Q: The target is a class I SAM-dependent methyltransferase from Burkholderiaceae.

Target sequence: MSFSTRYSQYYDLFYHEKNYKAEAAFVTDLLGRYGIVSGHLMDLGCGTGRHAAELAATGFSVSGIDMSFDMLARADARRTSLPGTVAKRLKFQQGDARSVRTEELYDAVVSLFHVASYQTTNADFMAMCHTAATHLPRSGLFLFDCWYGPAVLADPPKVRIKRATSDETAVIRIAEPLMRPHENTVTVNYTIMMTDGKTQCVETVLETHVMRYMFKPEVELMLDLSGFEVLDSVRWMGGELSAADLSATFVARKR

Starting nanobody, numbered sequentially along the chain: DVQLQESGGGSVQAGGSLTLSCTASGLDFDNYIMGWYRQAPGKERELIATIVADGTPRYKDSVQGRFIITRDNTGDNTKSTVTLQMNRLKPEDTAVYYCNTLDVETDRQTWGQGTRVTVSS

A model of the two together, with the target as the first chain:
């Protein structure tokens, strides 16, 4: 599910403290562990291009794919603000993770920051796996993170309020989750209040997002059915995956 | 502060062409997206075309192939002119068109006052 135009405008503000450089380093180290140390990456669900830019800074060529025109407009601006040697290794294309076809092969496909969890049905997740498989040669890698079901069930999401400010805008995001355990999904109803710093006017946006929390056996089965061998499952940002970890990282190799 | 001067607009018959222009001053061009939004009666304002500092454009599907956005950053990198060439106009293109600048580092936006475009069938 793509984010609304208004939410996309404030996406990076909500996540300015997120350490994209450290996350890209983790992804690079994990790819290297399984033999991919350089080359061309597809970043499936790249958003505003922050992971893609950090991956390009480490030496990869990166093709970012996202459904959101507004997110990609911001990604384009990010690319032009980078050193020329890095910027030339980045490109961005609009597309659906379930169906995009670029007619190129990549050394690895990555999908980061829970993009896989927006694939709320088996059909949608397997369509995403087929997209990855189509863009990989034999032995190419598919790496993604997802919301990890054991941790979500042990400590279900609660109402959360997140505040972000800039010189020009104050934003409050209220997240109200509703568990749907028969589908292994959470429906999150967002109320987003944005205050203009100049006028003090408040604009309110309502959005609903559905996310799937996932379990290792089902992920492994769907990857196997999609032509992948699962090589590893680890805690997001490293370490042995445990039932308490909210985010799991899977690495799979195309047969 | 960023200053915007818009020009163009007006009425044309379906199939016709119009050119909109927007000059922005008082900005550091390297970190700005410039673009056009439109708002049809009773609808939300929608982003339809953007252009970044190196001239790379992006278009919404509804205008791809018909509209051309270009950008000229003349002088000492403090003034930028963006042009939207609108070809093969359709009645559904009838809207108020707004020039916009977005500073991606601060999320600061500046809006033009809007230019009405009317496409008659």
């Amino acid at each position: 599910m793509s984010f609304s135009t208004r939410y996309s405008q404030y996406y990076d503000l909500f996540y300015h403290e997120k350490n994209y450089k450290a996350e890209a380093a983790f992804v690079t180290d994990l790819l290297g562990r399984y033999g991919i140390v350089s080359g061309h990456l597809m970043d499936l669900g790249c958003g505003t291009g922050r992971h893609a830019a950090e991956l390009a800074a480490t030496g990869f060529s990166v093709s970012g794919i996202d459904m959101s025109f507004d997110m990609l407009a911001r990604a384009d601006a990010r690319r032009t603000s980078l050193p020329g040697t890095v910027a030339k290794r980045l490109k961005f294309q609009q597309g659906d993770a379930r169906s995009v076809r670029t007619e190129e092969l990549y050394d690895a496909v990555v999908s980061l920051f829970h993009v896989a969890s927006y694939q709320t049905t088996n059909a949608d997740f397997m369509a995403m796996c087929h997209t990855a498989a189509t863009h990989l040669p034999r032995s190419g890698l598919f790496l993604f993170d997802c919301w990890y079901g054991p941790a979500v069930l042990a400590d279900p999401p609660k109402v959360r309020i997140k505040r972000a400010t800039s010189d020009e805008t104050a934003v409050i995001r209220i997240a109200e989750p509703l568990m749907r355990p028969h589908e292994n999904t959470v429906t999150v109803n967002y109320t987003i209040m944005m205050t203009d710093g100049k006028t003090q006017c408040v604009e309110t946006v309502l959005e609903t997002h559905v996310m799937r929390y996932m379990f290792k056996p089902e992920v492994e089965l769907m990857l196997d059915l999609s032509g992948f061998e699962v090589l590893d499952s680890v805690r997001w940002m490293g370490g042995e995956l445990s039932a308490a970890d909210l985010s799991a990282t899977f690495v799979a190799r195309k047969r | 502060d960023v200053q915007l001067q818009e020009s163009g607009g007006g009425s044309v018959q379906a199939g016709g062409s119009l050119t909109l222009s927007c000059t922005a001053s008082g900005l550091d061009f390297d970190n700005y997206i410039m673009g056009w939004y439109r708002q049809a009666p009773g609808k939300e304002r929608e982003l339809i075309a953007t252009i970044v500092a190196d001239g790379t454009p992006r278009y919404k599907d509804s205008v791809q192939g018909r509209f051309i956005i270009t950008r000229d950053n003349t002088g000492d990198n403090t003034k930028s002119t963006v042009t939207l060439q609108m070809n093969r106009l359709k009645p559904e293109d009838t809207a108020v068109y707004y020039c916009n600048t977005l500073d991606v580092e601060t999320d600061r936006q500046t809006w033009g006052q809007g230019t009405r475009v009317t496409v008659s069938s």

A: All structures and binding effects discussed here are computed, not measured.

Q: What do F29->V, I33->L and D107->E do to the nanobody?

A: Predicted affinity rises, making this variant the baseline. In CDR1, position 29 has no steady contact either way, while L33 rests on target A73 and A77 instead of R74 and A77. In CDR3, E107 gives up the salt bridge to target R74 and lies against the like-charged D12. The pose shifts, bringing binder K60 onto target F69 but costing CDR2 contacts with R79 and T80. These mixed changes don't readily explain the gain.

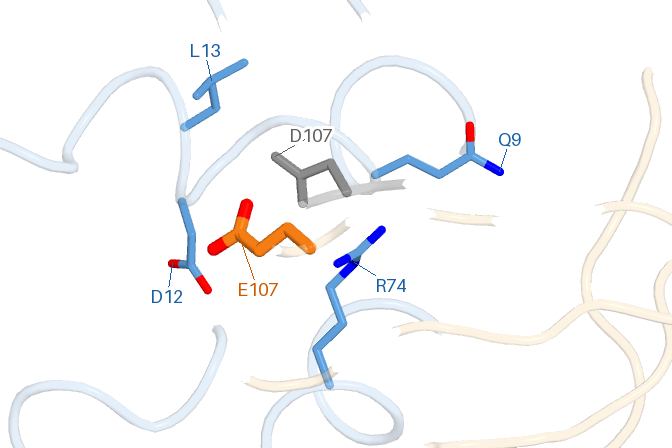
D107->E near target Q9, D12, L13 and R74, with the old side chain gray, the new one orange and target residues blue. The close-ups each come from a single predicted structure, whose polar contacts are dashed; a bond that most other predictions lack is treated as absent in the text.

Q: What about V52->T with Q109->E?

A: Predicted affinity falls. In CDR2, V52 covers target D76, A77 and T80, whereas the more polar threonine loses A77. E109 gains a salt bridge to target R74, and binder T56 a hydrogen bond to R79, so the nonpolar packing may matter more than these additions.

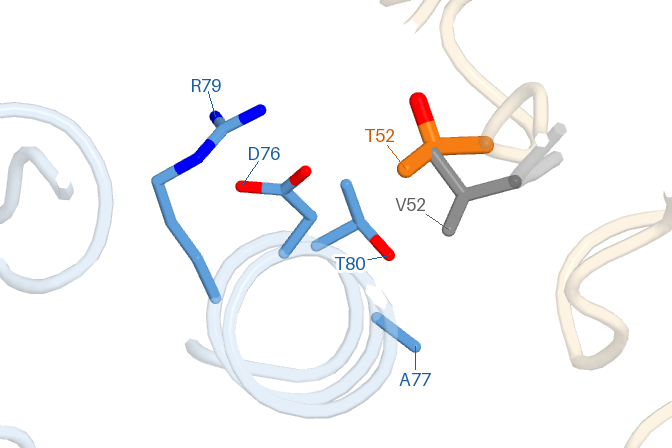
V52->T beside target D76, A77, R79 and T80.

Q: How do L33->I and R58->K fare?

A: Predicted affinity falls steeply, and no reliable pose emerges. Baseline R58, in CDR2, lies on target F69 and L72, forms a salt bridge with D76 and hydrogen-bonds to the F92 backbone. Lysine keeps the charge but probably cannot bridge both partners as arginine's broad guanidinium does. Isoleucine at 33 was tolerated at the start, making K58 the likelier cause.

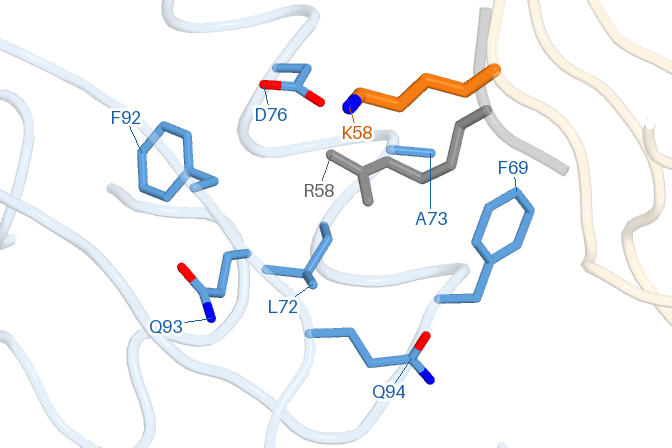
R58->K among target F69, L72, D76 and F92.

Q: And V52->A, T56->I and R58->Y, all in CDR2?

A: The fall in predicted affinity is large, with no dependable pose. Alanine offers less surface to target A77 and T80, and tyrosine cannot form a salt bridge with D76. Binder T56 only grazes R79 in the baseline, so it has less to lose.

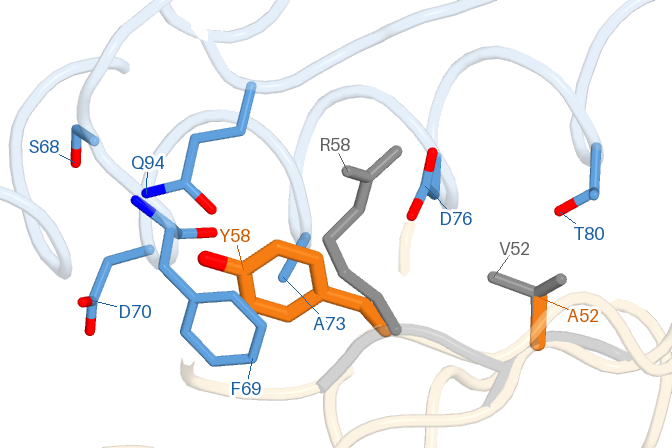
R58->Y and V52->A, laid onto the baseline pose, near target F69, A73, D76 and T80.

Q: What comes of V52->D, Y59->V and V104->M?

A: Predicted affinity falls sharply, and the placement becomes uncertain. Aspartate at 52 would sit beside target D76, plausibly repelling it. Binder Y59 only brushes target F69, but V104 in CDR3 packs against A77 and S81, where a longer methionine might fit poorly.

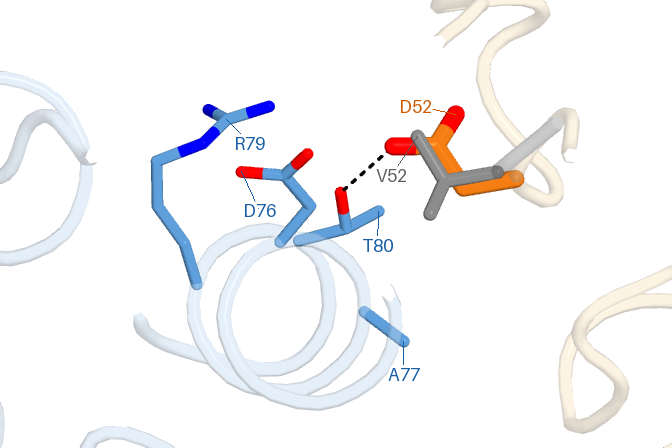
V52->D next to target D76, A77, R79 and T80.

Q: What happens with D30->N and Y32->H in CDR1?

A: Predicted affinity holds about level, so the baseline stays. Neither original residue has a steady contact. N30 just skims target T80, and H32 still has no partner.

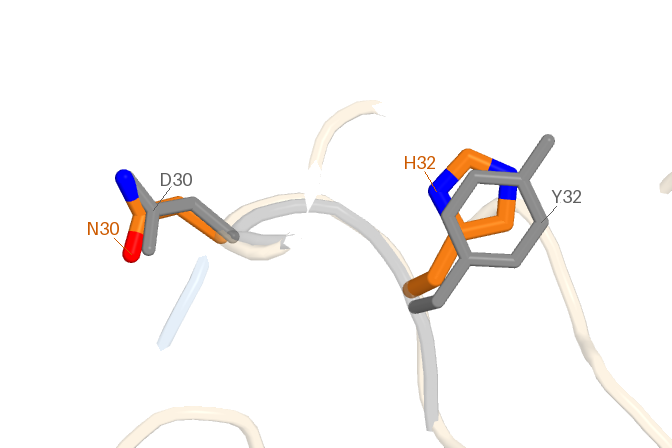
D30->N and Y32->H, with no target residue close enough to draw.

Q: What about D54->F, V104->I and R108->N?

A: Predicted affinity falls a long way, leaving no credible pose. The binder gives up the charges behind two salt bridges, D54 to target R79 and R108 to target E168. Isoleucine also adds bulk by target A77 and S81. Any of the three could contribute.

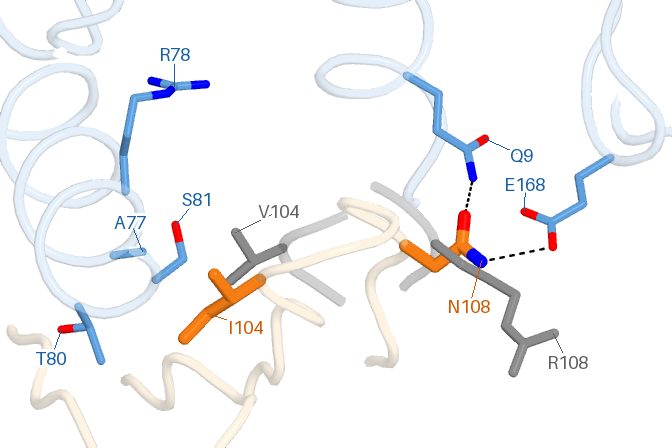
V104->I and R108->N near target A77, S81 and E168.

Q: How does the variant with Y59->W, L102->A and R108->G do?

A: Its predicted affinity falls. W59 grazes target F69 just as tyrosine does. In CDR3, A102 hardly reaches target R74, on which leucine packs, and G108 loses the salt bridge and packing with E168. Trimming these two side chains probably accounts for the loss.

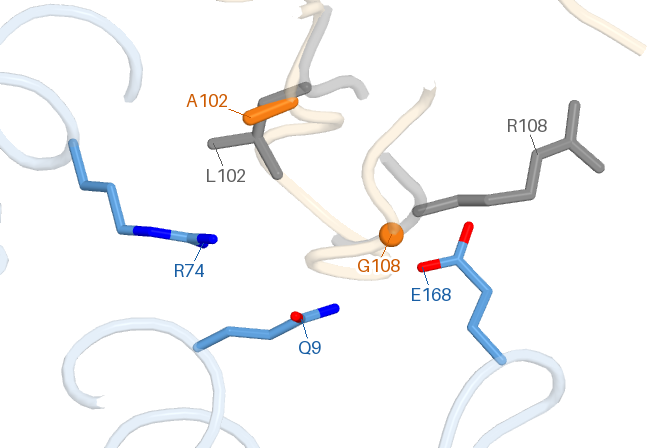
R108->G and L102->A near target Q9, R74 and E168.

Q: And V52->D paired with Y59->R?

A: There is a steep fall in predicted affinity, with no trustworthy pose. Since Y59 makes little contact, suspicion again rests on placing an acid beside target D76, though neither substitution is tested alone.

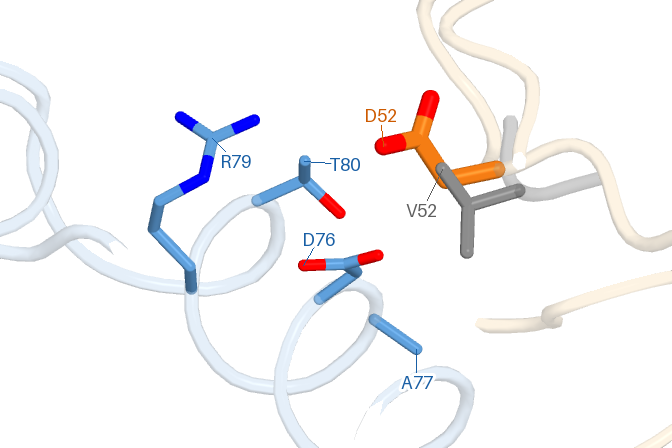
V52->D facing target D76, A77, R79 and T80.

Q: What do D30->R and P57->A bring?

A: Predicted affinity rises, and both substitutions enter the baseline. Unlike D30, R30 engages the target, hydrogen-bonding through its backbone to T80. Position 57, in CDR2, has no steady contact before or after. Elsewhere, binder T56 hydrogen-bonds to target R79, R58 packs on D76, and E107 forms a salt bridge with R74. The interface seems to settle more closely, but the credit cannot be divided.

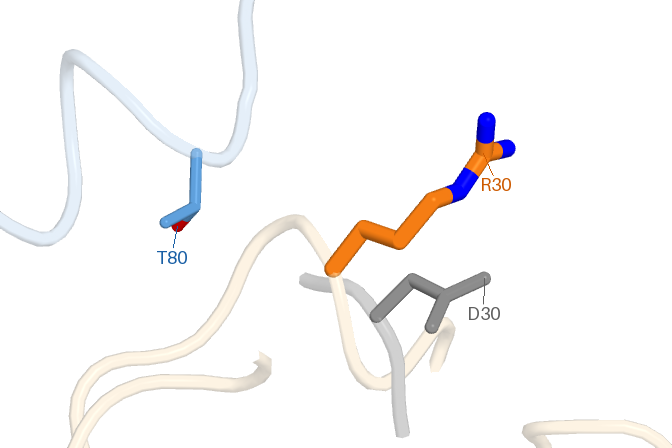
D30->R beside target T80.

Q: What follows from L33->I, V52->D and Y59->F?

A: Predicted affinity falls heavily, and no convincing pose remains. Baseline L33 covers target A73, R74 and A77, while Y59 is still peripheral. D52 has now accompanied three different residues at 59 with the same result, strengthening the inference that an acid is unwelcome by target D76.

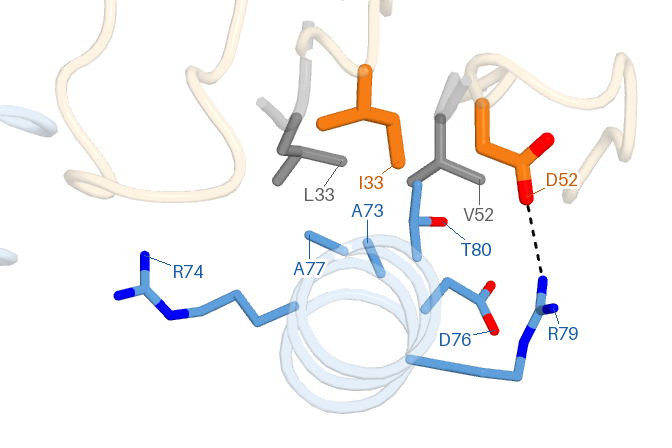
V52->D and L33->I near target A73, R74, D76, A77 and T80.

Q: How about D28->T, N31->R and Y32->H?

A: With these, predicted affinity rises, giving a new baseline. R31 packs on target S81, which asparagine only brushes, and binder R30 adds a backbone-to-backbone hydrogen bond with S81. Binder Q109 loses its packing on target Q9. Neither 28 nor 32 has steady contacts, so CDR1's closer approach to S81 is a plausible explanation.

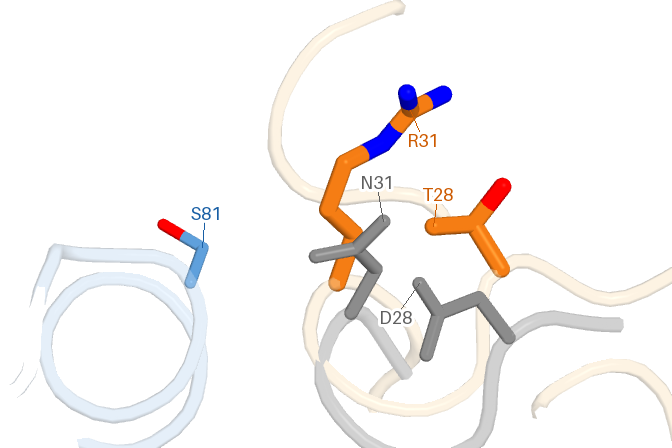
N31->R and D28->T, with target S81.

Q: What is the effect of R30->N, V52->A and R58->Y?

A: Predicted affinity falls markedly. N30 keeps both backbone hydrogen bonds, so these evidently don't require arginine. A52 barely reaches target D76, A77 and T80. Y58 packs on F69, L72, A73 and D76 but loses the salt bridge and the bond to F92, and binder K60 leaves F69. New contacts from binder T56 to D76 and E107 to the L13 backbone apparently cannot compensate.

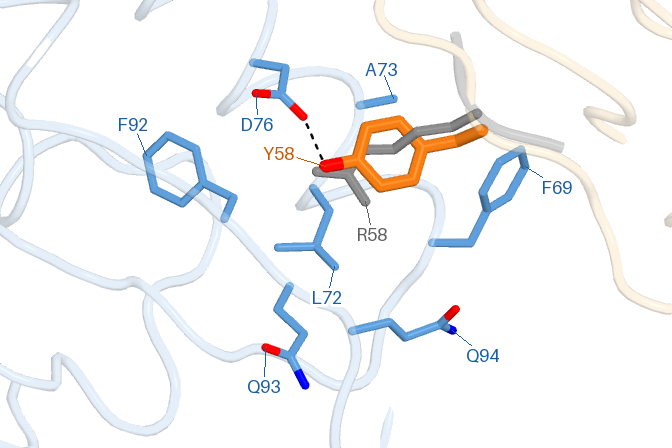
R58->Y among target F69, L72, A73, D76 and F92.

Q: And V52->I, T56->D and R108->K?

A: Here predicted affinity falls. I52 keeps valine's partners. D56 loses threonine's hydrogen bond to target R79, despite the complementary charge. K108 retains the salt bridge that R108 now makes with target D167, but not the packing. Binder R30 gains a bond to the T80 backbone, yet R30 and R31 lose their hold on S81, and D54 its packing on T80. The larger isoleucine may be nudging these loops outward.

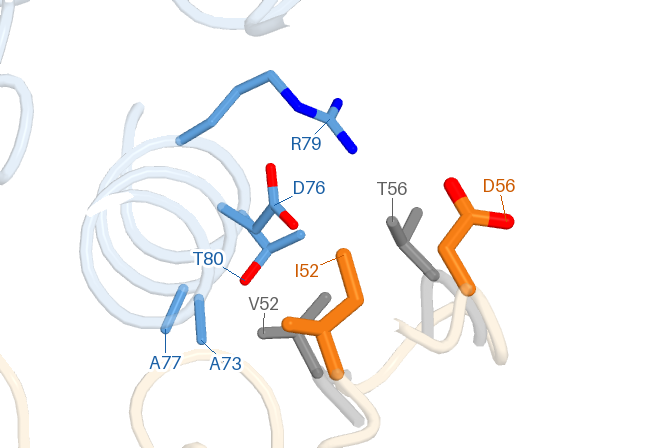
V52->I and T56->D near target D76, A77, R79 and T80.

Q: Which design is best overall?

A: The baseline carrying D28->T, F29->V, D30->R, N31->R, Y32->H, I33->L, P57->A and D107->E. Its predicted affinity is far above the start's, and its interface is modelled with confidence.

Final sequence: DVQLQESGGGSVQAGGSLTLSCTASGLTVRRHLMGWYRQAPGKERELIATIVADGTARYKDSVQGRFIITRDNTGDNTKSTVTLQMNRLKPEDTAVYYCNTLDVETERQTWGQGTRVTVSS

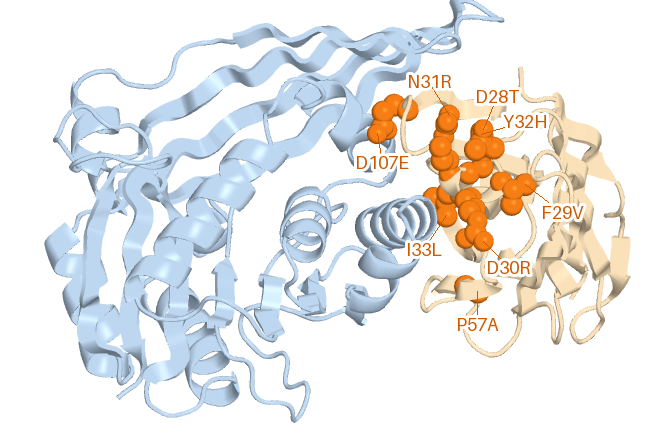
The final complex, with the target pale blue, the binder pale orange and side chains that differ from the start as orange spheres.

Q: What does this target want from a binder?

A: The predictions favor nonpolar cover along the target helix from F69 to S81: binder L47 on F69, L33 on A73 and A77, V52 on A77 and T80, L102 on R74, and V104 on A77. Around that, they favor complementary charges: binder R58 with D76, D54 with R79, E107 with R74, and R108 with D167. Binder T56 adds a hydrogen bond to R79, while R30 and R31 hold the helix at T80 and S81.

They argue against replacing R58, even with lysine, against resizing V52 or making it polar, especially acidic, and against trimming L102 and R108. Because the substitutions come in groups, each of these preferences remains an inference.